Student: The target is the UPF0102 protein DDZ73_16365 from Pseudomonadota: MKRRPPGSHHWSEDIAAEFLQRQGLVLLLRNYRSRTGEIDLIMIDGQTLVFIEVKQRRDSQFGRPEEAVSRAKQAKLRRTAASYLQRHDRLQSRPCRFDVVAITGSPHAPDCRWIQNAFH

The starting nanobody is: EVQLVESGGGLVQPGRSLTLSCAASGFTFDDGVSGWYRQAPGKQRELVAAIYLDIIPYADSVKGRFTISRDNAKNSIYLQMNSLRPEDTALYYCARNRSTSGGSITVWGQGTQVTVSS

Co-folded model of the target and the binder:
Amino acid sequence: MKRRPPGSHHWSEDIAAEFLQRQGLVLLLRNYRSRTGEIDLIMIDGQTLVFIEVKQRRDSQFGRPEEAVSRAKQAKLRRTAASYLQRHDRLQSRPCRFDVVAITGSPHAPDCRWIQNAFH
Amino acid sequence: EVQLVESGGGLVQPGRSLTLSCAASGFTFDDGVSGWYRQAPGKQRELVAAIYLDIIPYADSVKGRFTISRDNAKNSIYLQMNSLRPEDTALYYCARNRSTSGGSITVWGQGTQVTVSS
């Protein structure tokens, strides 16, 4: 019944969730897992279901698209989101989107960059 | 236009129960996420419980003790709080999250104080 090793990107996911909650999003689930992959955060923004990838970087890379999610990761995230939606009939008619939160800095001084609608 | 009014707070002893109520006007609860948040002095506001369709997330600290419910006929949500602890002392807010272009906006009530003390 393990979800994720302790201490791996745990603090950055906590920081991202807290940041997004301050923006008004409601956390539904952390670390959703299916046979096809894993989604870091699932949240609600009003009526919209939001699937969130948290990316942690050691250094700041200004203006770089490295916050972008690779095509392979996008496909995995789409399949995993579809799995989640299939488990919840009433969600299938709701709008959804994929967001990225990029975290740089330290746990004591994090810098969060929120990219809404990062991909389809 | 849109208003949320909380009620039901008060001073209670540890181990006792309270029920909070939140009535909405100017909108209905049935098409978005709504719920209860709390803020203790010197702490950040935290989610207590929310309702979104048939999904009801709870904070870990309240699972098994608190129950959120919705009554669409009365356009209200409720928070049943059992086995209250001093750590539950906070200002409790009813909230509705709604989505807009470029972000989301949360509508907040004024809050109702819950104090759990011997």

Tutor: Every structure and outcome discussed here comes from computation, not measurement.

Student: With each chain numbered sequentially, the first step is Ser104→Thr in the binder's CDR3. The serine hydrogen-bonds to target Asp45 and the backbone of Gln23. What happens?

Tutor: Predicted affinity is lower, so the starting design remains the baseline. No reliable binding pose emerges to show why the extra methyl group matters.

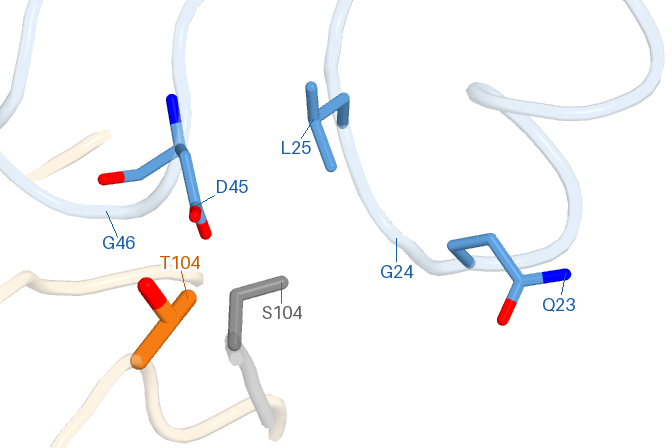
Ser104→Thr is overlaid on the baseline pose near target Gln23 and Asp45, with the old side chain gray, the new one orange and target residues blue. The close-ups each come from a single predicted structure, whose polar contacts are dashed; the text goes by what most predictions agree on, which may be fewer bonds.

Student: What about Ser104→Val with Ile55→Gln? In CDR2, Ile55 rests against target Leu28, His88 and Leu91.

Tutor: The calculation favors the pair, which becomes the baseline. Gln55 still meets Leu28 and Leu91, while Val104 trades serine's hydrogen bonds for contact with target Gly46. Binder Asp54 reaches target Arg90, though Val33 loses target Val26 and Asn97 loses its bond to target Gly24. Neither change can take the credit alone.

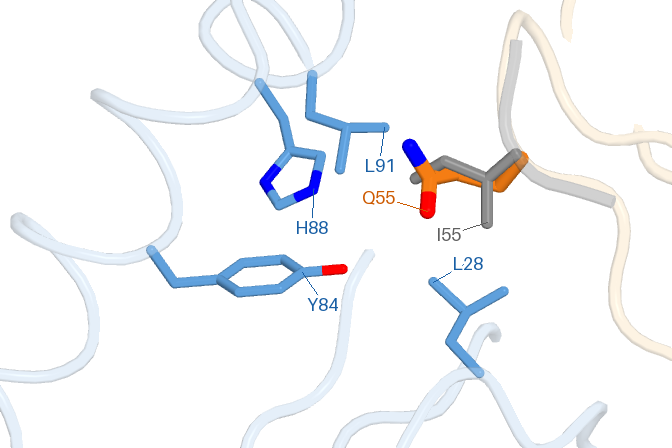
Ile55→Gln is shown with target Leu28, Tyr84, His88 and Leu91.

Student: Next come Ala50→Leu and Leu53→Asn in CDR2. Ala50 grazes target Val26, and Leu53 lies against target Arg90 and Arg94.

Tutor: This is expected to be a much weaker binder, with no dependable pose. Leucine may crowd position 50, or asparagine may cover the arginines' hydrocarbon stems poorly.

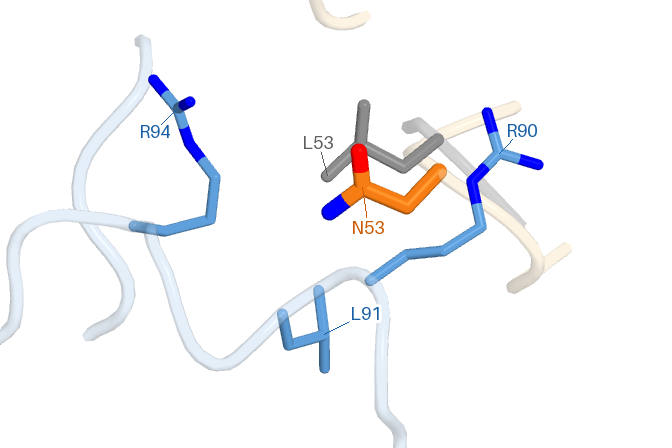
Leu53→Asn is overlaid on the baseline pose beside target Arg90, Leu91 and Arg94.

Student: And Asp30→Ser with Val33→Trp in CDR1? Asp30 has no lasting contact, while Val33 touches target Ile44.

Tutor: Predicted affinity is far lower, and the binder's placement is uncertain. Tryptophan may be too bulky for valine's space, though its effect isn't isolated.

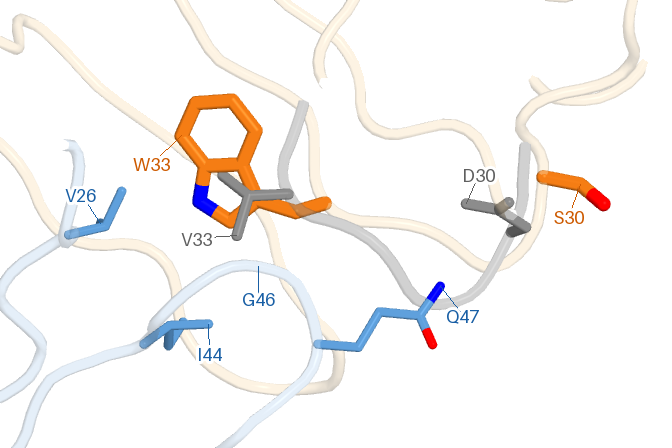
Val33→Trp and Asp30→Ser are overlaid on the baseline pose near target Val26, Ile44 and Gln47.

Student: Suppose we pair Tyr52→Phe with Gln55→Ile. Tyr52, in CDR2, touches target Ile44, Gln47 and Leu91 and hydrogen-bonds to the Gln47 backbone. Gln55 touches target Leu28 and Leu91.

Tutor: The calculation strongly disfavors this and settles on no clear pose. Both changes remove polar groups, but this step cannot tell us which removal matters.

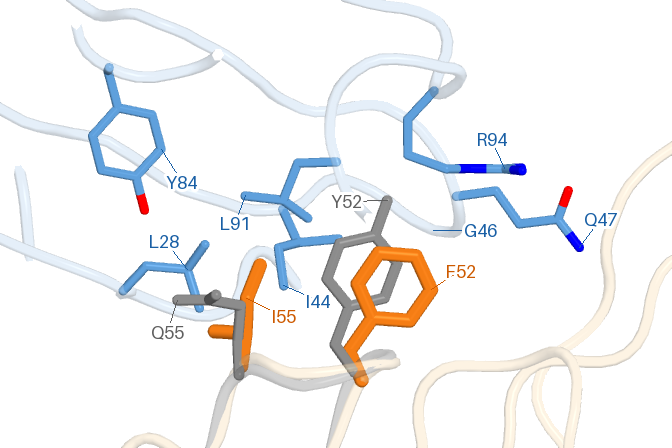
Tyr52→Phe and Gln55→Ile are overlaid on the baseline pose among target Leu28, Ile44, Gln47 and Leu91.

Student: How about Gln55→Thr with Pro57→Phe? Gln55 sits on those two leucines, and Pro57, also in CDR2, on target Val26 and Leu28.

Tutor: A much weaker binder is expected, without a trustworthy pose. Threonine may be too short, or replacing rigid proline with a large aromatic residue may disturb the loop.

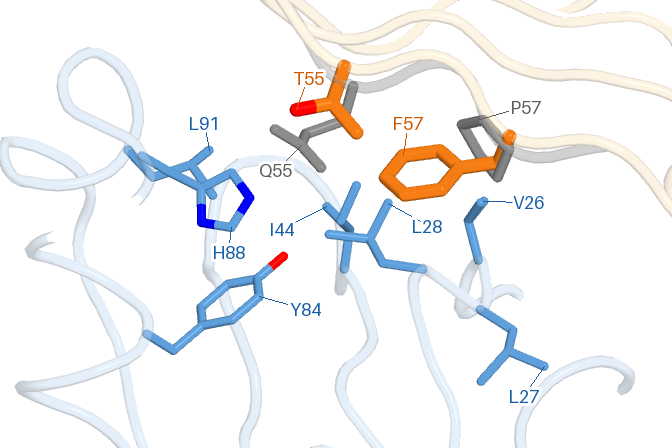
Gln55→Thr and Pro57→Phe are overlaid on the baseline pose near target Val26, Leu28 and Leu91.

Student: What does Tyr52→Phe do alone, removing the hydroxyl from the residue bonded to target Gln47's backbone?

Tutor: Predicted affinity is higher, and Phe52 joins the baseline. The ring keeps target Ile44, Gln47 and Leu91 and adds Arg94, suggesting that packing matters more than the hydrogen bond. The earlier pair's loss therefore points to Ile55, alone or in combination.

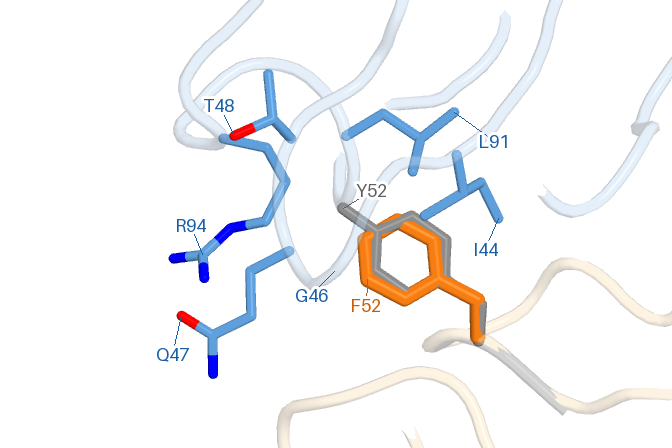
Tyr52→Phe is shown with target Ile44, Gln47, Leu91 and Arg94.

Student: Now take Leu53→Tyr and Val104→Ile. Leu53 contacts target Arg90 and Arg94, and Val104 contacts target Asp45 and Gly46.

Tutor: The pair is disfavored by the calculation. Tyr53 touches target Leu91 and hydrogen-bonds to Arg94 but leaves Arg90, while Ile104 keeps only Asp45. The new bond apparently doesn't repay the lost packing.

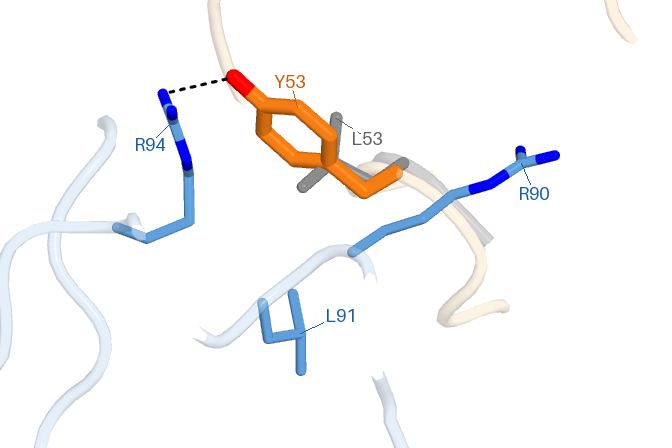
Leu53→Tyr appears beside target Arg90, Leu91 and Arg94.

Student: What of Gly32→Arg in CDR1, with Asn97→Gly and Val104→Thr in CDR3? Gly32 brushes target Gly46 and Gln47, Asn97 bonds to target Gly24's backbone in this baseline, and Val104 meets target Asp45 and Gly46.

Tutor: This is expected to be a stronger binder, and all three carry forward. Arg32 rests on target Gly46, Gly97 only skims it, and Thr104 has no persistent contact. Binder Val33 now packs against Gly46 and forms a backbone-to-backbone hydrogen bond with it, while binder Arg98 gains a salt bridge to target Asp45. Perhaps the changes together let that target loop settle closer.

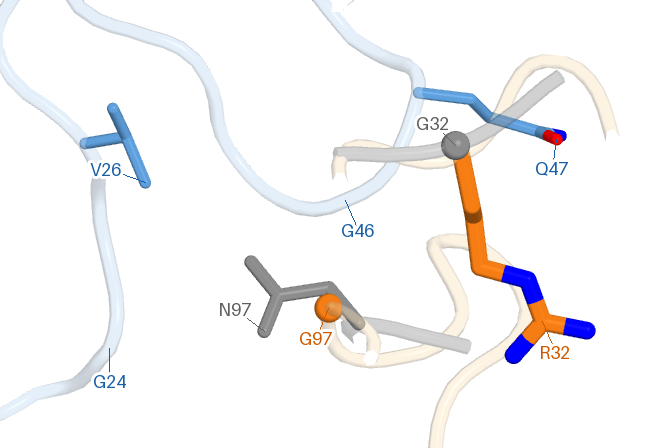
Gly32→Arg and Asn97→Gly are shown with target Gly24, Val26, Gly46 and Gln47.

Student: Then consider Arg32→Asn, Val33→Ala and Arg98→Tyr. On the target, Arg32 touches Gly46, Val33 touches Val26, Ile44 and Gly46, and Arg98 pairs with Asp45.

Tutor: Predicted affinity falls sharply, and no convincing pose remains. Tyrosine cannot form the salt bridge and alanine fills less space, so several losses may contribute.

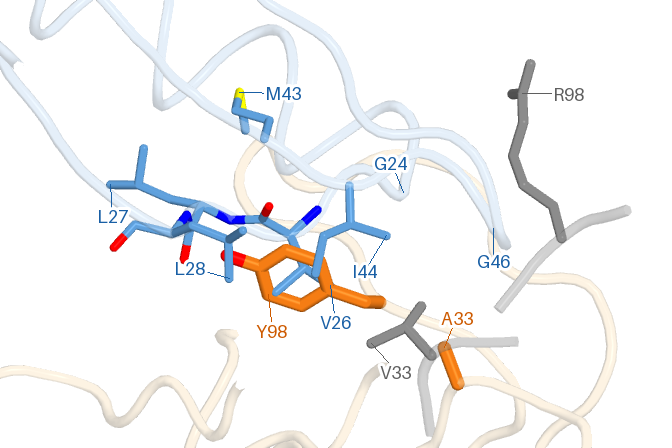
Arg98→Tyr and Val33→Ala are overlaid on the baseline pose near target Gly24, Val26, Ile44 and Gly46.

Student: And Val33→Ala alone, at that same patch?

Tutor: It too is expected to be a much weaker binder. Ala33 still touches target Val26 and Ile44, but loses both the packing and the backbone bond with Gly46. Valine's branched side chain probably helps hold the backbones in register.

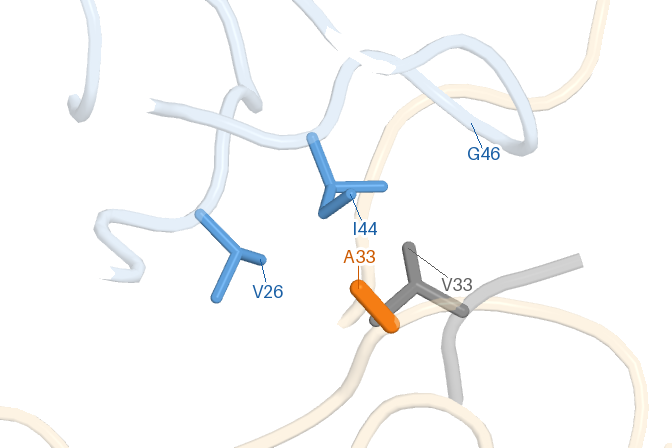
Val33→Ala appears with target Val26, Ile44 and Gly46.

Student: What about Ile105→Arg and Thr106→Ile? Neither of the old CDR3 residues touches the target consistently.

Tutor: The calculation favors them, and both enter the baseline. Ile106 now lies against target Gly24, while Arg105 has no regular partner. The added nonpolar contact may help, though an indirect effect of arginine is also possible.

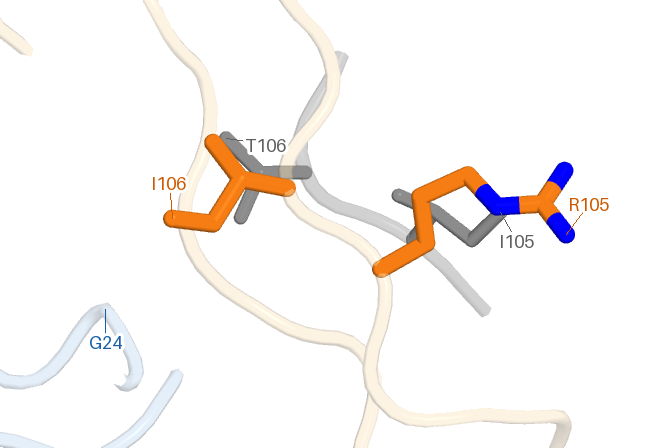
Ile105→Arg and Thr106→Ile are shown with target Gly24.

Student: Next are Phe52→Trp and Gly97→Val. Phe52 contacts target Ile44, Gln47, Leu91 and Arg94, and Gly97 scarcely reaches target Gly46.

Tutor: Predicted affinity is lower. Yet Trp52 keeps those partners and adds target Leu49, Val97 packs against Gly46, and binder Thr104 bonds to target Asp45. The contacts don't explain this result.

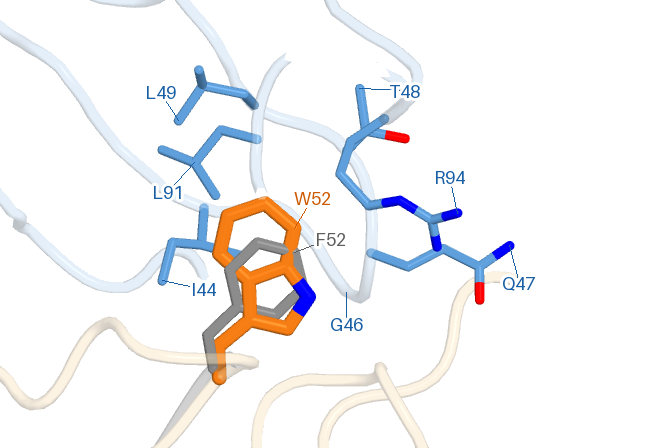
Phe52→Trp sits among target Ile44, Gln47, Leu49, Leu91 and Arg94.

Student: How do Arg32→Asp and Gln55→Ile fare? Arg32 touches target Gly46. Gln55 touches target Leu28 and Leu91, and now hydrogen-bonds to His88.

Tutor: They are strongly disfavored by the calculation, which leaves the pose unresolved. Isoleucine's side chain cannot make that bond, and aspartate might be repelled by target Asp45.

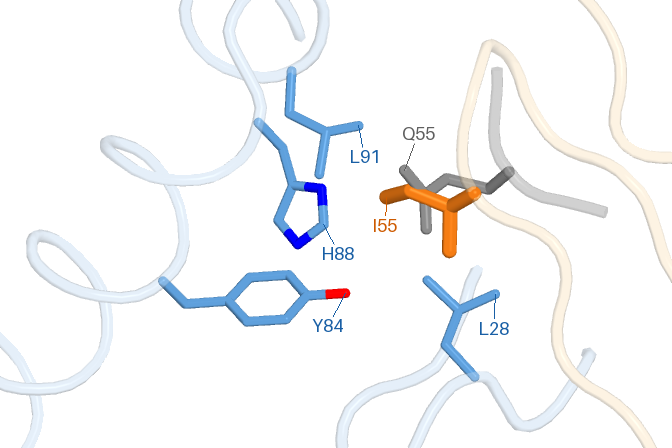
Gln55→Ile is overlaid on the baseline pose beside target Leu28, His88 and Leu91.

Student: Suppose we combine Val33→Ala, Gln55→Val and Gly97→Gln. On the target, Val33 meets Val26, Ile44 and Gly46, Gln55 meets Leu28, His88 and Leu91, and Gly97 grazes Gly46.

Tutor: Predicted affinity is much lower, and the binder shifts. Ala33 keeps only Val26, Val55 loses Leu28 and the His88 hydrogen bond, and Phe52 leaves target Gln47 and Arg94. Gln97 bonds to the target backbone at Gly24, Ile44 and Gly46, but that seems insufficient compensation.

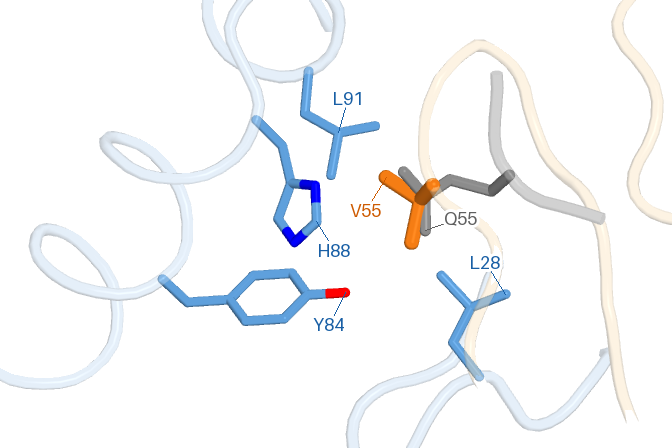
Gln55→Val is shown with target Leu28, Tyr84, His88 and Leu91.

Student: And Asp31→Ser with Gln55→Ile? Asp31, in CDR1, forms a salt bridge with target Arg94, and Gln55 has the same partners as before.

Tutor: A weaker binder is expected. Ser31 hydrogen-bonds to target Gln47 instead, while Ile55 keeps the two leucines but loses His88. Either lost polar interaction could be responsible.

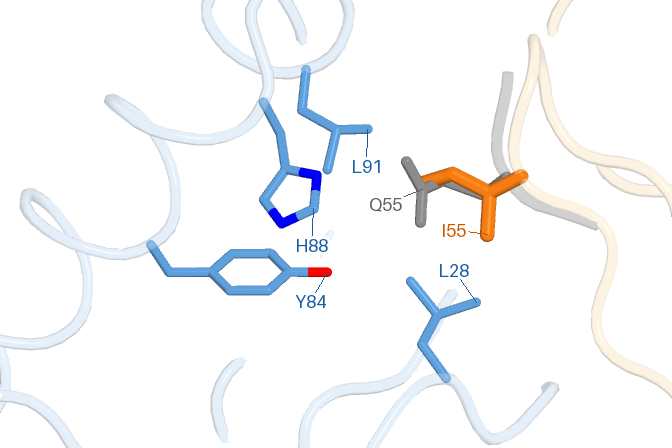
Gln55→Ile appears beside target Leu28, Tyr84, His88 and Leu91.

Student: What does Phe52→Tyr do in this setting, where the ring touches target Ile44, Gln47, Leu91 and Arg94?

Tutor: Predicted affinity is essentially unchanged, so the baseline keeps Phe52. Tyrosine regains the Gln47 backbone bond but loses Arg94, and binder Arg98 comes near the like-charged target Arg97. These effects may cancel, and phenylalanine's earlier advantage seems to depend on its surroundings.

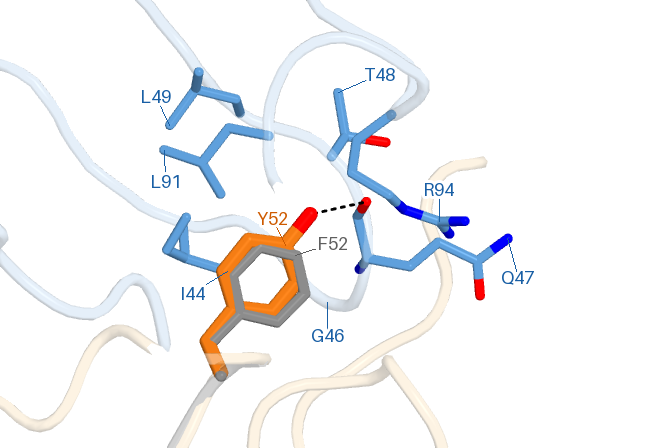
Phe52→Tyr is shown with target Ile44, Gln47, Leu91 and Arg94.

Student: Which design comes out best overall?

Tutor: The one carrying Gly32→Arg, Tyr52→Phe, Ile55→Gln, Asn97→Gly, Ser104→Thr, Ile105→Arg and Thr106→Ile: EVQLVESGGGLVQPGRSLTLSCAASGFTFDDRVSGWYRQAPGKQRELVAAIFLDQIPYADSVKGRFTISRDNAKNSIYLQMNSLRPEDTALYYCARGRSTSGGTRIVWGQGTQVTVSS

It is expected to be a much stronger binder than the starting design, with moderate confidence in its modelled interface.

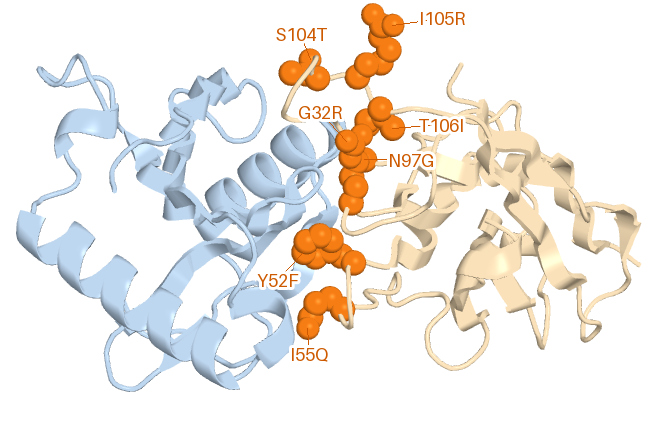
The whole final complex shows the target in pale blue, the binder in pale orange and the side chains that differ from the start as orange spheres.

Student: So what does this target want from a binder?

Tutor: The predictions favor well-fitted nonpolar side chains against target Val26, Ile44 and Leu91. That means valine at binder position 33, with its backbone bonded to target Gly46, and phenylalanine or tyrosine at 52.

Around these, the favored design pairs binder Asp31 with target Arg94 and binder Arg98 with target Asp45. Gln55 combines packing with a hydrogen bond to target His88. Leu53 covers target Arg90 and Arg94, Pro57 meets target Leu28, Ile106 meets target Gly24, and binder position 97 stays small. These preferences are less certain because they come from combined changes.

The predictions argue most directly against shrinking Val33 to alanine. They also disfavor the combinations that put bulkier residues at binder positions 33, 50, 52, 57 or 97, replace Leu53 or Gln55, or remove either salt bridge. Extra contacts alone do not ensure higher predicted affinity.